Refining a minibinder against the protease Prp

A tyrosine is the only aromatic side chain at this site, a largely hydrophobic, helical surface of the ribosomal processing cysteine protease Prp from a Bacillota bacterium. All structures and outcomes here are computed predictions, untested by experiment.

Target: MTKIRLFFNGNDIIGFSAEGHTGFADRGEDIVCAAISVLTQTAVIGLQQELGLKVDVEIKDGLLQCRLPVQVDDRLWQQSQVILRVMYAGLRAILQEYGKQYLDIEEVEQCG

Starting binder: DSKEVKKLIEIGEKYFDKIKKADDSKEAKKIAKEFIKELKKYVHSKFLDKIIDLFDEIDIDDDRLAKLLIKMLMEVALIIVAGELKAKSK

The predicted pose of the binder on its target:
């Protein structure tokens, strides 16, 4: 089971974390974990490589964490939000189809 | 079965190649929707209907970035369908 946290500042997604996945050293039946990994890793690639943003990325044992930088041009910021909202929508679709035994999503407001 | 999974992989390769050749994101979205319709021939899933809707939510000016997001959703769909077919063959 993977737990996703999305960090919000108002309507903007400013980061996310994914924890509890095993990096695909599983028994080969965890297609949901593979789909979650594609969504989250592709979002990071989009932010880092396509937009050139200096995102804060931490990858360690069962945890991926990603946070957007604080001073971003408005157009790049809007593009980052499209990337993150598509990732979130994909994760929600997975949750609705397969249930909480595979994926749980928490929205976290960042109050400073 | 493994024959159906091999056919899915071939379909995937064909459609990903079409995405590479697409001139803009509008064409890429059309190709991606056709790909999902092909996947629906193998598995009945409300998930695939949700994926089709998500292509329309990709509203950005940058065609390269739009194609990246479209391919991301196509890869997710392929993984899910291929995995469900493998589960049926057990």

The 90-residue binder lays its third and fourth helices against the target, and its Glu84 hydrogen-bonds to that tyrosine, Tyr98. Each round makes swaps in the incumbent, the best binder so far. Swaps come in pairs, so an outcome belongs to both.

Round one swaps Lys7 to Glu and Glu10 to Lys, both in the first helix and without steady target contact. The target is predicted to be bound far better. The new residues make no steady contact either, and binder Met72 loses the target's Val86. The contacts do not explain the gain, though rearranged charges might steady the helix. This design becomes the incumbent.

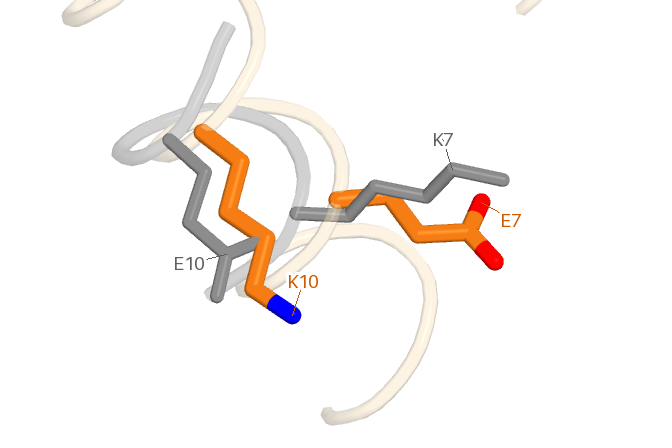
Lys7 to Glu and Glu10 to Lys, with old side chains gray, new ones orange, and no target residue (blue elsewhere) near enough to draw. Throughout, dashed lines are the polar contacts of just the one model drawn; the text counts only contacts that most of the models share.

Round two swaps Leu54 to Ile in the third helix and Met72 to Ala in the fourth. Leucine meets the target's Ala89, and methionine its Leu39 and Thr42. The predicted effect on binding is strongly favorable. Ile54 adds the target's Val86, as does binder Leu69, while Ala72 keeps only Thr42. Shedding methionine's bulk may let the neighboring side chains settle closer. Both swaps join the incumbent.

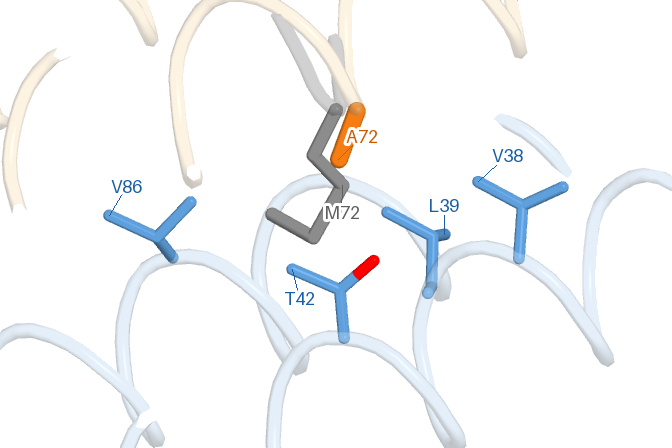
Met72 to Ala, with target Val38, Leu39, Thr42 and Val86.

Round three swaps Leu68 to Val and Leu69 to Ala in the fourth helix. The former covers the target's Thr42 and Ile45, the latter its Ile83 and Val86. The pair is expected to bind far worse than the incumbent. No reliable bound arrangement emerges, perhaps because shortening both leucines hollows out the hydrophobic center.

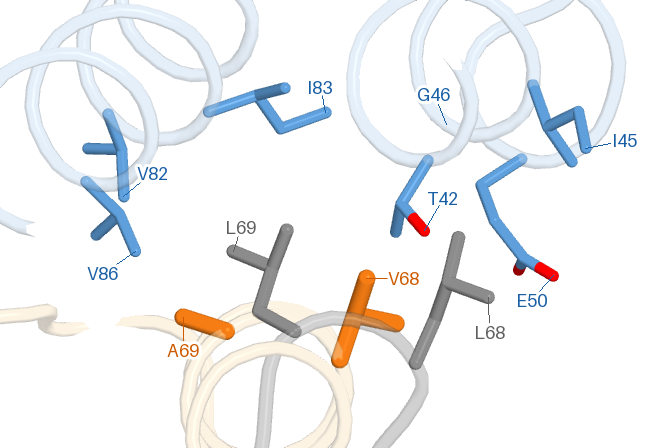
Leu68 to Val and Leu69 to Ala, with target Thr42, Ile45, Ile83 and Val86.

Round four swaps Arg64 to Ser and Ile79 to Val, at opposite ends of the fourth helix's contact strip. Arginine forms a salt bridge with the target's Glu50, and isoleucine rests against its Ile31 and Ala34. The modelled interaction weakens sharply. Serine hydrogen-bonds to Glu50, valine keeps only Ile31, and binder Ile54 and Leu69 lose the target's Val86. Lost charge pairing and shorter reach could both matter.

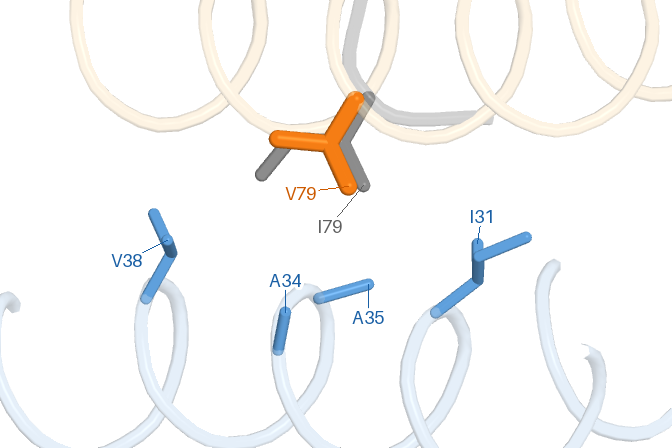
Ile79 to Val, with target Ile31, Ala34, Ala35 and Val38.

Round five pairs Ile79 to Val, at the target's Ile31 and Ala34, with Lys88 to Glu, near the binder's end and without steady contact. Predicted binding is much poorer. Valine, one carbon smaller, only grazes the target's Ile31, Ala34 and Ala35, which suggests it is too short. Glu88 stays clear, and binder Arg64 lies less snugly against the target's Glu50.

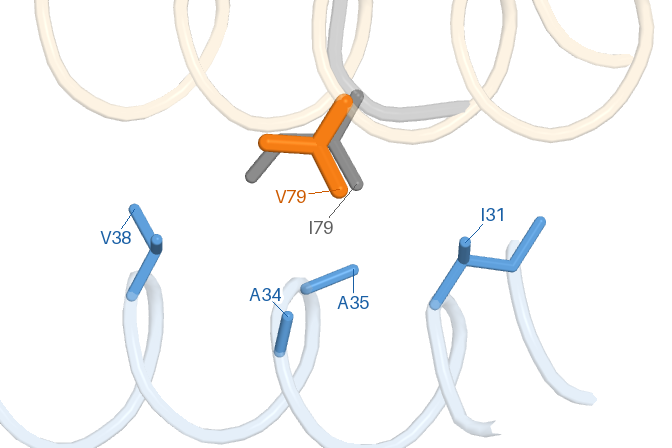
Ile79 to Val, beside target Ile31, Ala34 and Ala35.

Round six swaps Glu57 to Ala in the third helix and Leu73 to Tyr in the fourth. Glutamate brushes the target's Val82 and Ala89, and leucine sits against its Val86. The computed effect is strongly detrimental. Ala57 remains marginal. Tyrosine reaches the target's Leu39, Val86 and Gly90 and hydrogen-bonds to the Val86 backbone, but binder Leu69 loses Val86. The ring may gain its contacts by crowding a neighbor.

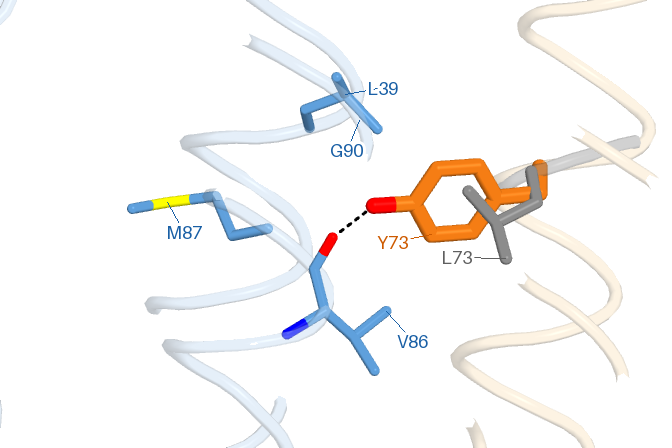
Leu73 to Tyr, with target Leu39, Val86, Met87 and Gly90.

Round seven swaps Lys50 to Ser and Glu57 to Gln in the third helix. Lysine lies along the target's Ala93 and Gln96, hydrogen-bonding to the latter, while glutamate skims its Val82 and Ala89. Binding is likely far below the incumbent's. Glutamine keeps the same faint contacts, but serine scarcely reaches lysine's partners and loses the hydrogen bond, the more plausible cause.

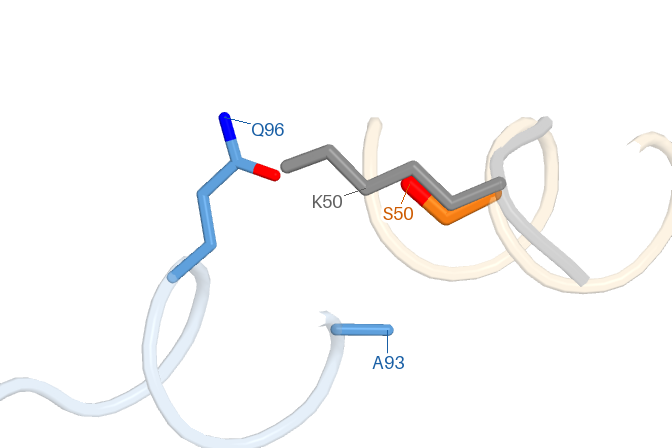
Lys50 to Ser, with target Ala93 and Gln96.

Round eight swaps Leu65 to Phe and Ile80 to Asn in the fourth helix. Leucine nestles among the target's Glu50, Leu51 and Ile83, and isoleucine leans on its Tyr98. The predicted interaction becomes much weaker. The binder cannot be placed with confidence. Phenylalanine may be too bulky, and polar asparagine may be a poor partner for the tyrosine ring.

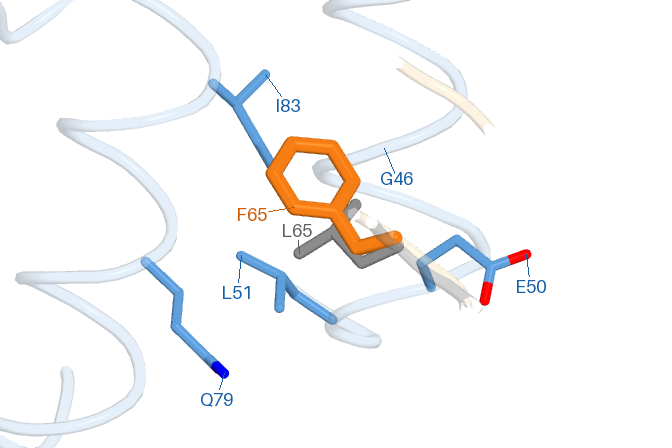
Leu65 to Phe, laid onto the incumbent's pose, with target Glu50, Leu51 and Ile83.

Round nine swaps Ala72 to Asn, against the target's Thr42, and Ile79 to Val, against its Ile31 and Ala34. The target is expected to be held far less well. The complex is too uncertain to read contacts from, but a larger, polar amide could be hard to bury where alanine fits.

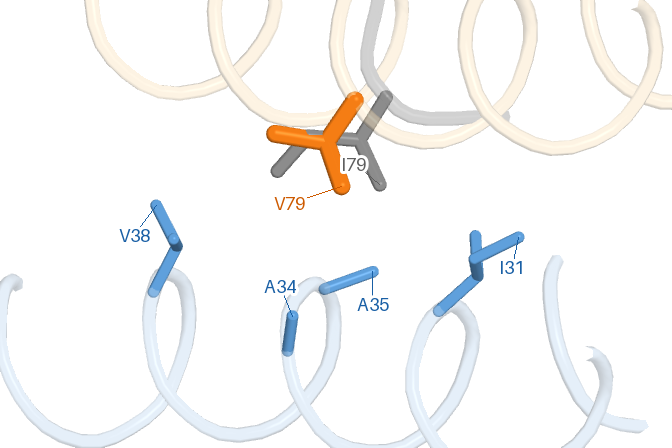
Ile79 to Val, near target Ile31, Ala34 and Val38.

Round ten swaps Ala72 to Leu and Glu75 to Pro, fourth-helix residues that touch the target's Thr42 and Val38 respectively. The modelled effect is very unfavorable. No dependable placement results. Proline lacks the backbone hydrogen that a helix needs and may kink this one, while leucine restores bulk at position 72.

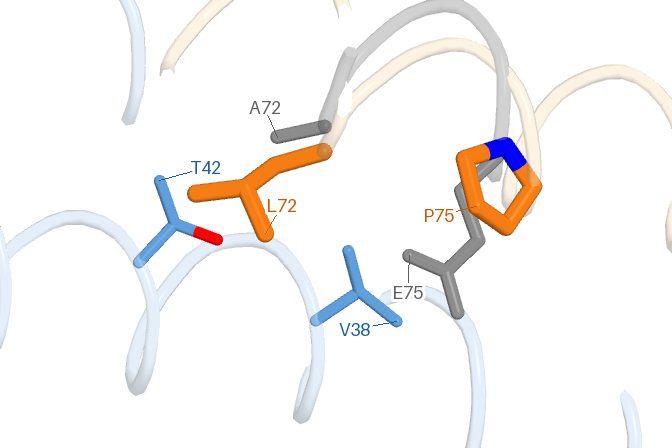
Ala72 to Leu and Glu75 to Pro, laid onto the incumbent's pose, with target Val38 and Thr42.

Round eleven swaps Phe47 to Arg in the third helix and Asp62 to Arg in the following loop. The ring covers the target's Ala93, Ile94 and Glu97, and aspartate just reaches its Gln79. The pair probably binds far worse than the incumbent. Arg47 forms a salt bridge with the target's Glu97 and a hydrogen bond to its Gln96 backbone. Arg62 meets the target's Leu51 and hydrogen-bonds to its Gln79 and Glu50 backbone. These exposed polar links apparently cannot repay the lost hydrophobic cover and the broken bond from binder Glu84 to target Tyr98.

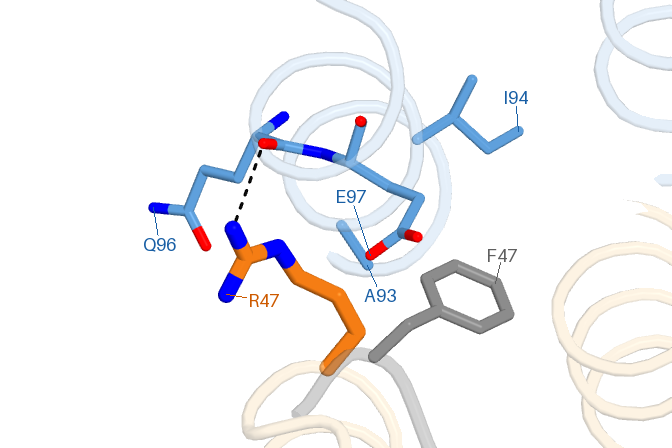
Phe47 to Arg, with target Ala93, Ile94, Gln96 and Glu97.

Round twelve swaps Ala72 to Met, at the target's Thr42, and Leu73 to His, at its Val86. The computed interaction weakens greatly. Methionine regains the target's Leu39, and histidine touches Val86 and hydrogen-bonds to its backbone. However, binder Ile54 loses Val86 and binder Leu65 loses the target's Leu51, so central bulk may again be displacing neighbors.

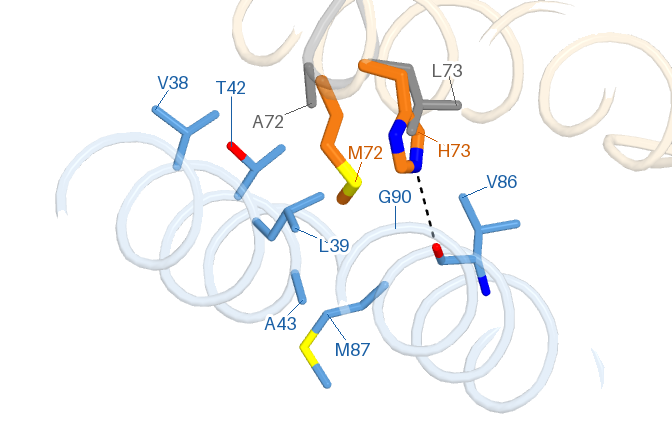
Ala72 to Met and Leu73 to His, with target Leu39, Thr42 and Val86.

Round thirteen swaps Asp59 to Tyr, a loop position grazing the target's Val82, and Glu75 to Gln, against its Val38. The target is predicted to be bound much less tightly. Both new residues keep the old contacts, though binder Leu65 loses the target's Leu51. So small a shift leaves the drop largely unexplained.

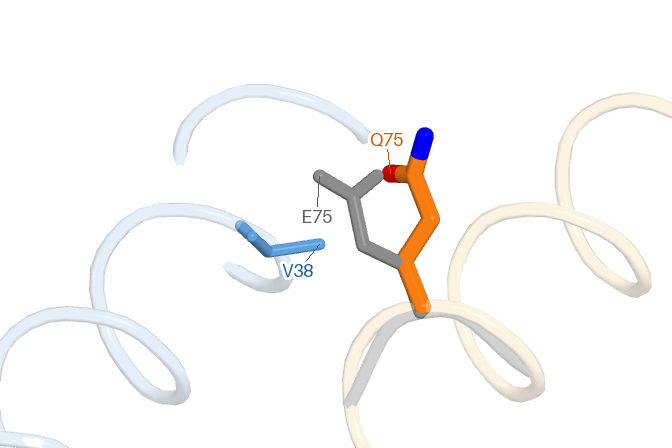
Glu75 to Gln, with target Val38.

Round fourteen combines Ser25 to Ile, in the second helix and without steady contact, with Ile79 to Val, at the target's Ile31 and Ala34. The expected effect is markedly detrimental. Ile25 stays clear, valine only brushes isoleucine's partners, and binder Ile54 loses the target's Val86. Insufficient reach at position 79 is again plausible.

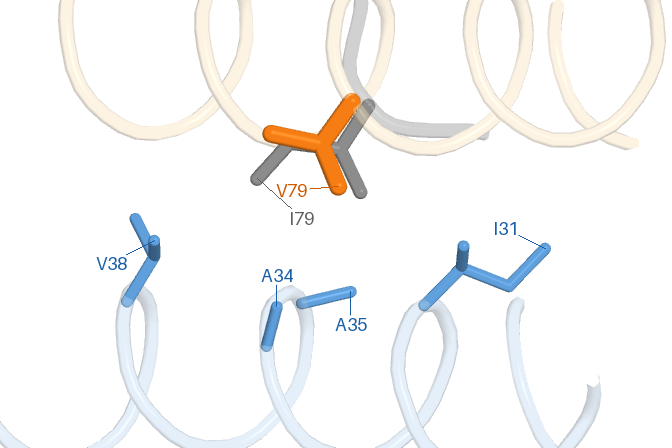
Ile79 to Val, facing target Ile31 and Ala34.

Round fifteen swaps Glu57 to Ala, at the fringe of the target's Val82 and Ala89, and Leu68 to Glu, over its Thr42 and Ile45. Binding is likely far weaker than the incumbent's. Ala57 makes no steady contact, Glu68 hardly meets Thr42, and binder Arg64 lies less closely against the target's Glu50. A carboxylate probably suits neither this hydrophobic patch nor the nearby acid.

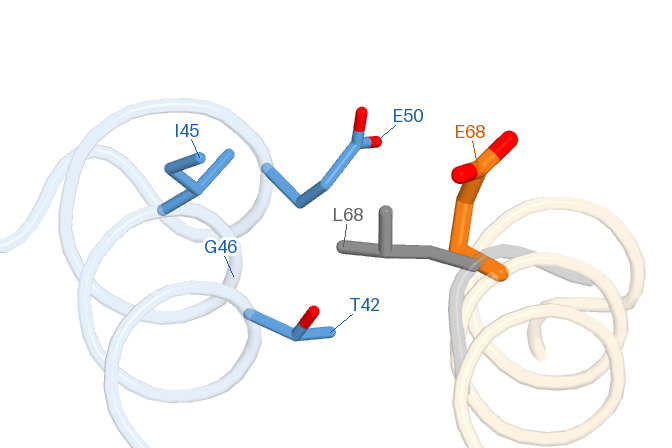
Leu68 to Glu, with target Thr42, Ile45, Gly46 and Glu50.

Round sixteen swaps Val76 to Leu and Ile80 to Trp in the fourth helix. Valine fits among the target's Ala35, Val38 and Leu39, and isoleucine adjoins its Tyr98. The modelled interaction deteriorates steeply. No trustworthy complex emerges, possibly because the larger side chains overfill this end of the site.

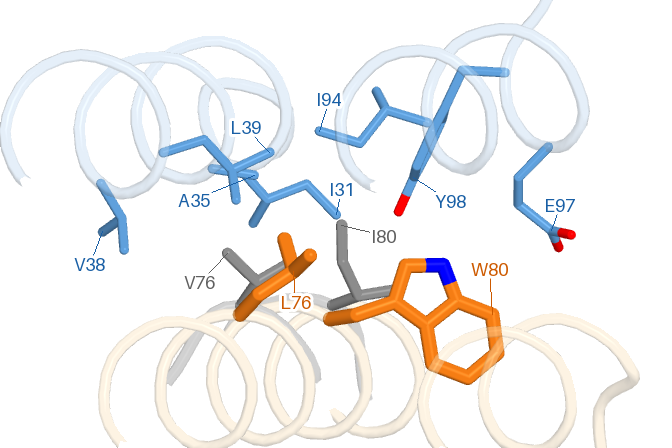
Val76 to Leu and Ile80 to Trp, with target Ala35, Val38, Leu39 and Tyr98.

Round seventeen swaps His44 to Pro, in a loop without steady contact, and Ile79 to Val, at the target's Ile31 and Ala34. Predicted binding is far poorer. Proline makes no steady contact, and valine keeps only Ile31. Valine is never tested alone, but its poor showing with every partner suggests that isoleucine's extra carbon matters.

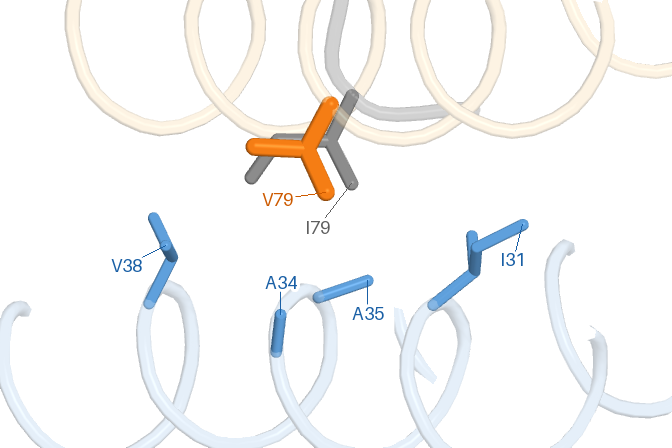
Ile79 to Val, alongside target Ile31, Ala34, Ala35 and Val38.

The best design is that of round two, carrying Glu7, Lys10, Ile54 and Ala72. It has a confidently modelled interface and is predicted to bind far better than the start.

Final binder: DSKEVKELIKIGEKYFDKIKKADDSKEAKKIAKEFIKELKKYVHSKFLDKIIDIFDEIDIDDDRLAKLLIKALMEVALIIVAGELKAKSK

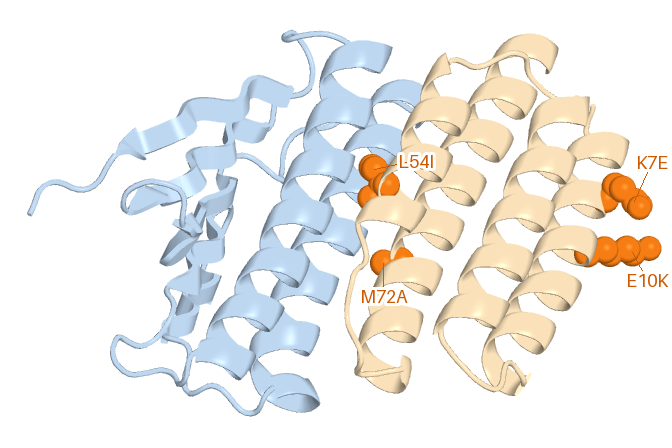
The final complex, with the target pale blue, the binder pale orange and side chains that differ from the start as orange spheres.

For this target, the predictions favor a closely fitted aliphatic surface. Binder Ile54, Leu69 and Leu73 gather around the target's Val86, with a small alanine at 72 facing its Thr42. Binder Leu65 and Leu68 cover the target's Leu51, Ile83 and Ile45, while binder Val76, Ile79 and Ile80 span its surface from Ile31 and Val38 to Tyr98. At the edges, they favor an aromatic Phe47 over the target's Ala93 and Ile94, and long polar side chains: binder Lys50, Arg64 and Glu84 for target Gln96, Glu50 and Tyr98 respectively.

Although no swap is isolated, the predictions argue against bulk at binder positions 72 and 73, shorter or polar replacements for the contacting leucines and isoleucines, and proline within the fourth helix. Extra hydrogen bonds do not appear to compensate for disturbed hydrophobic packing.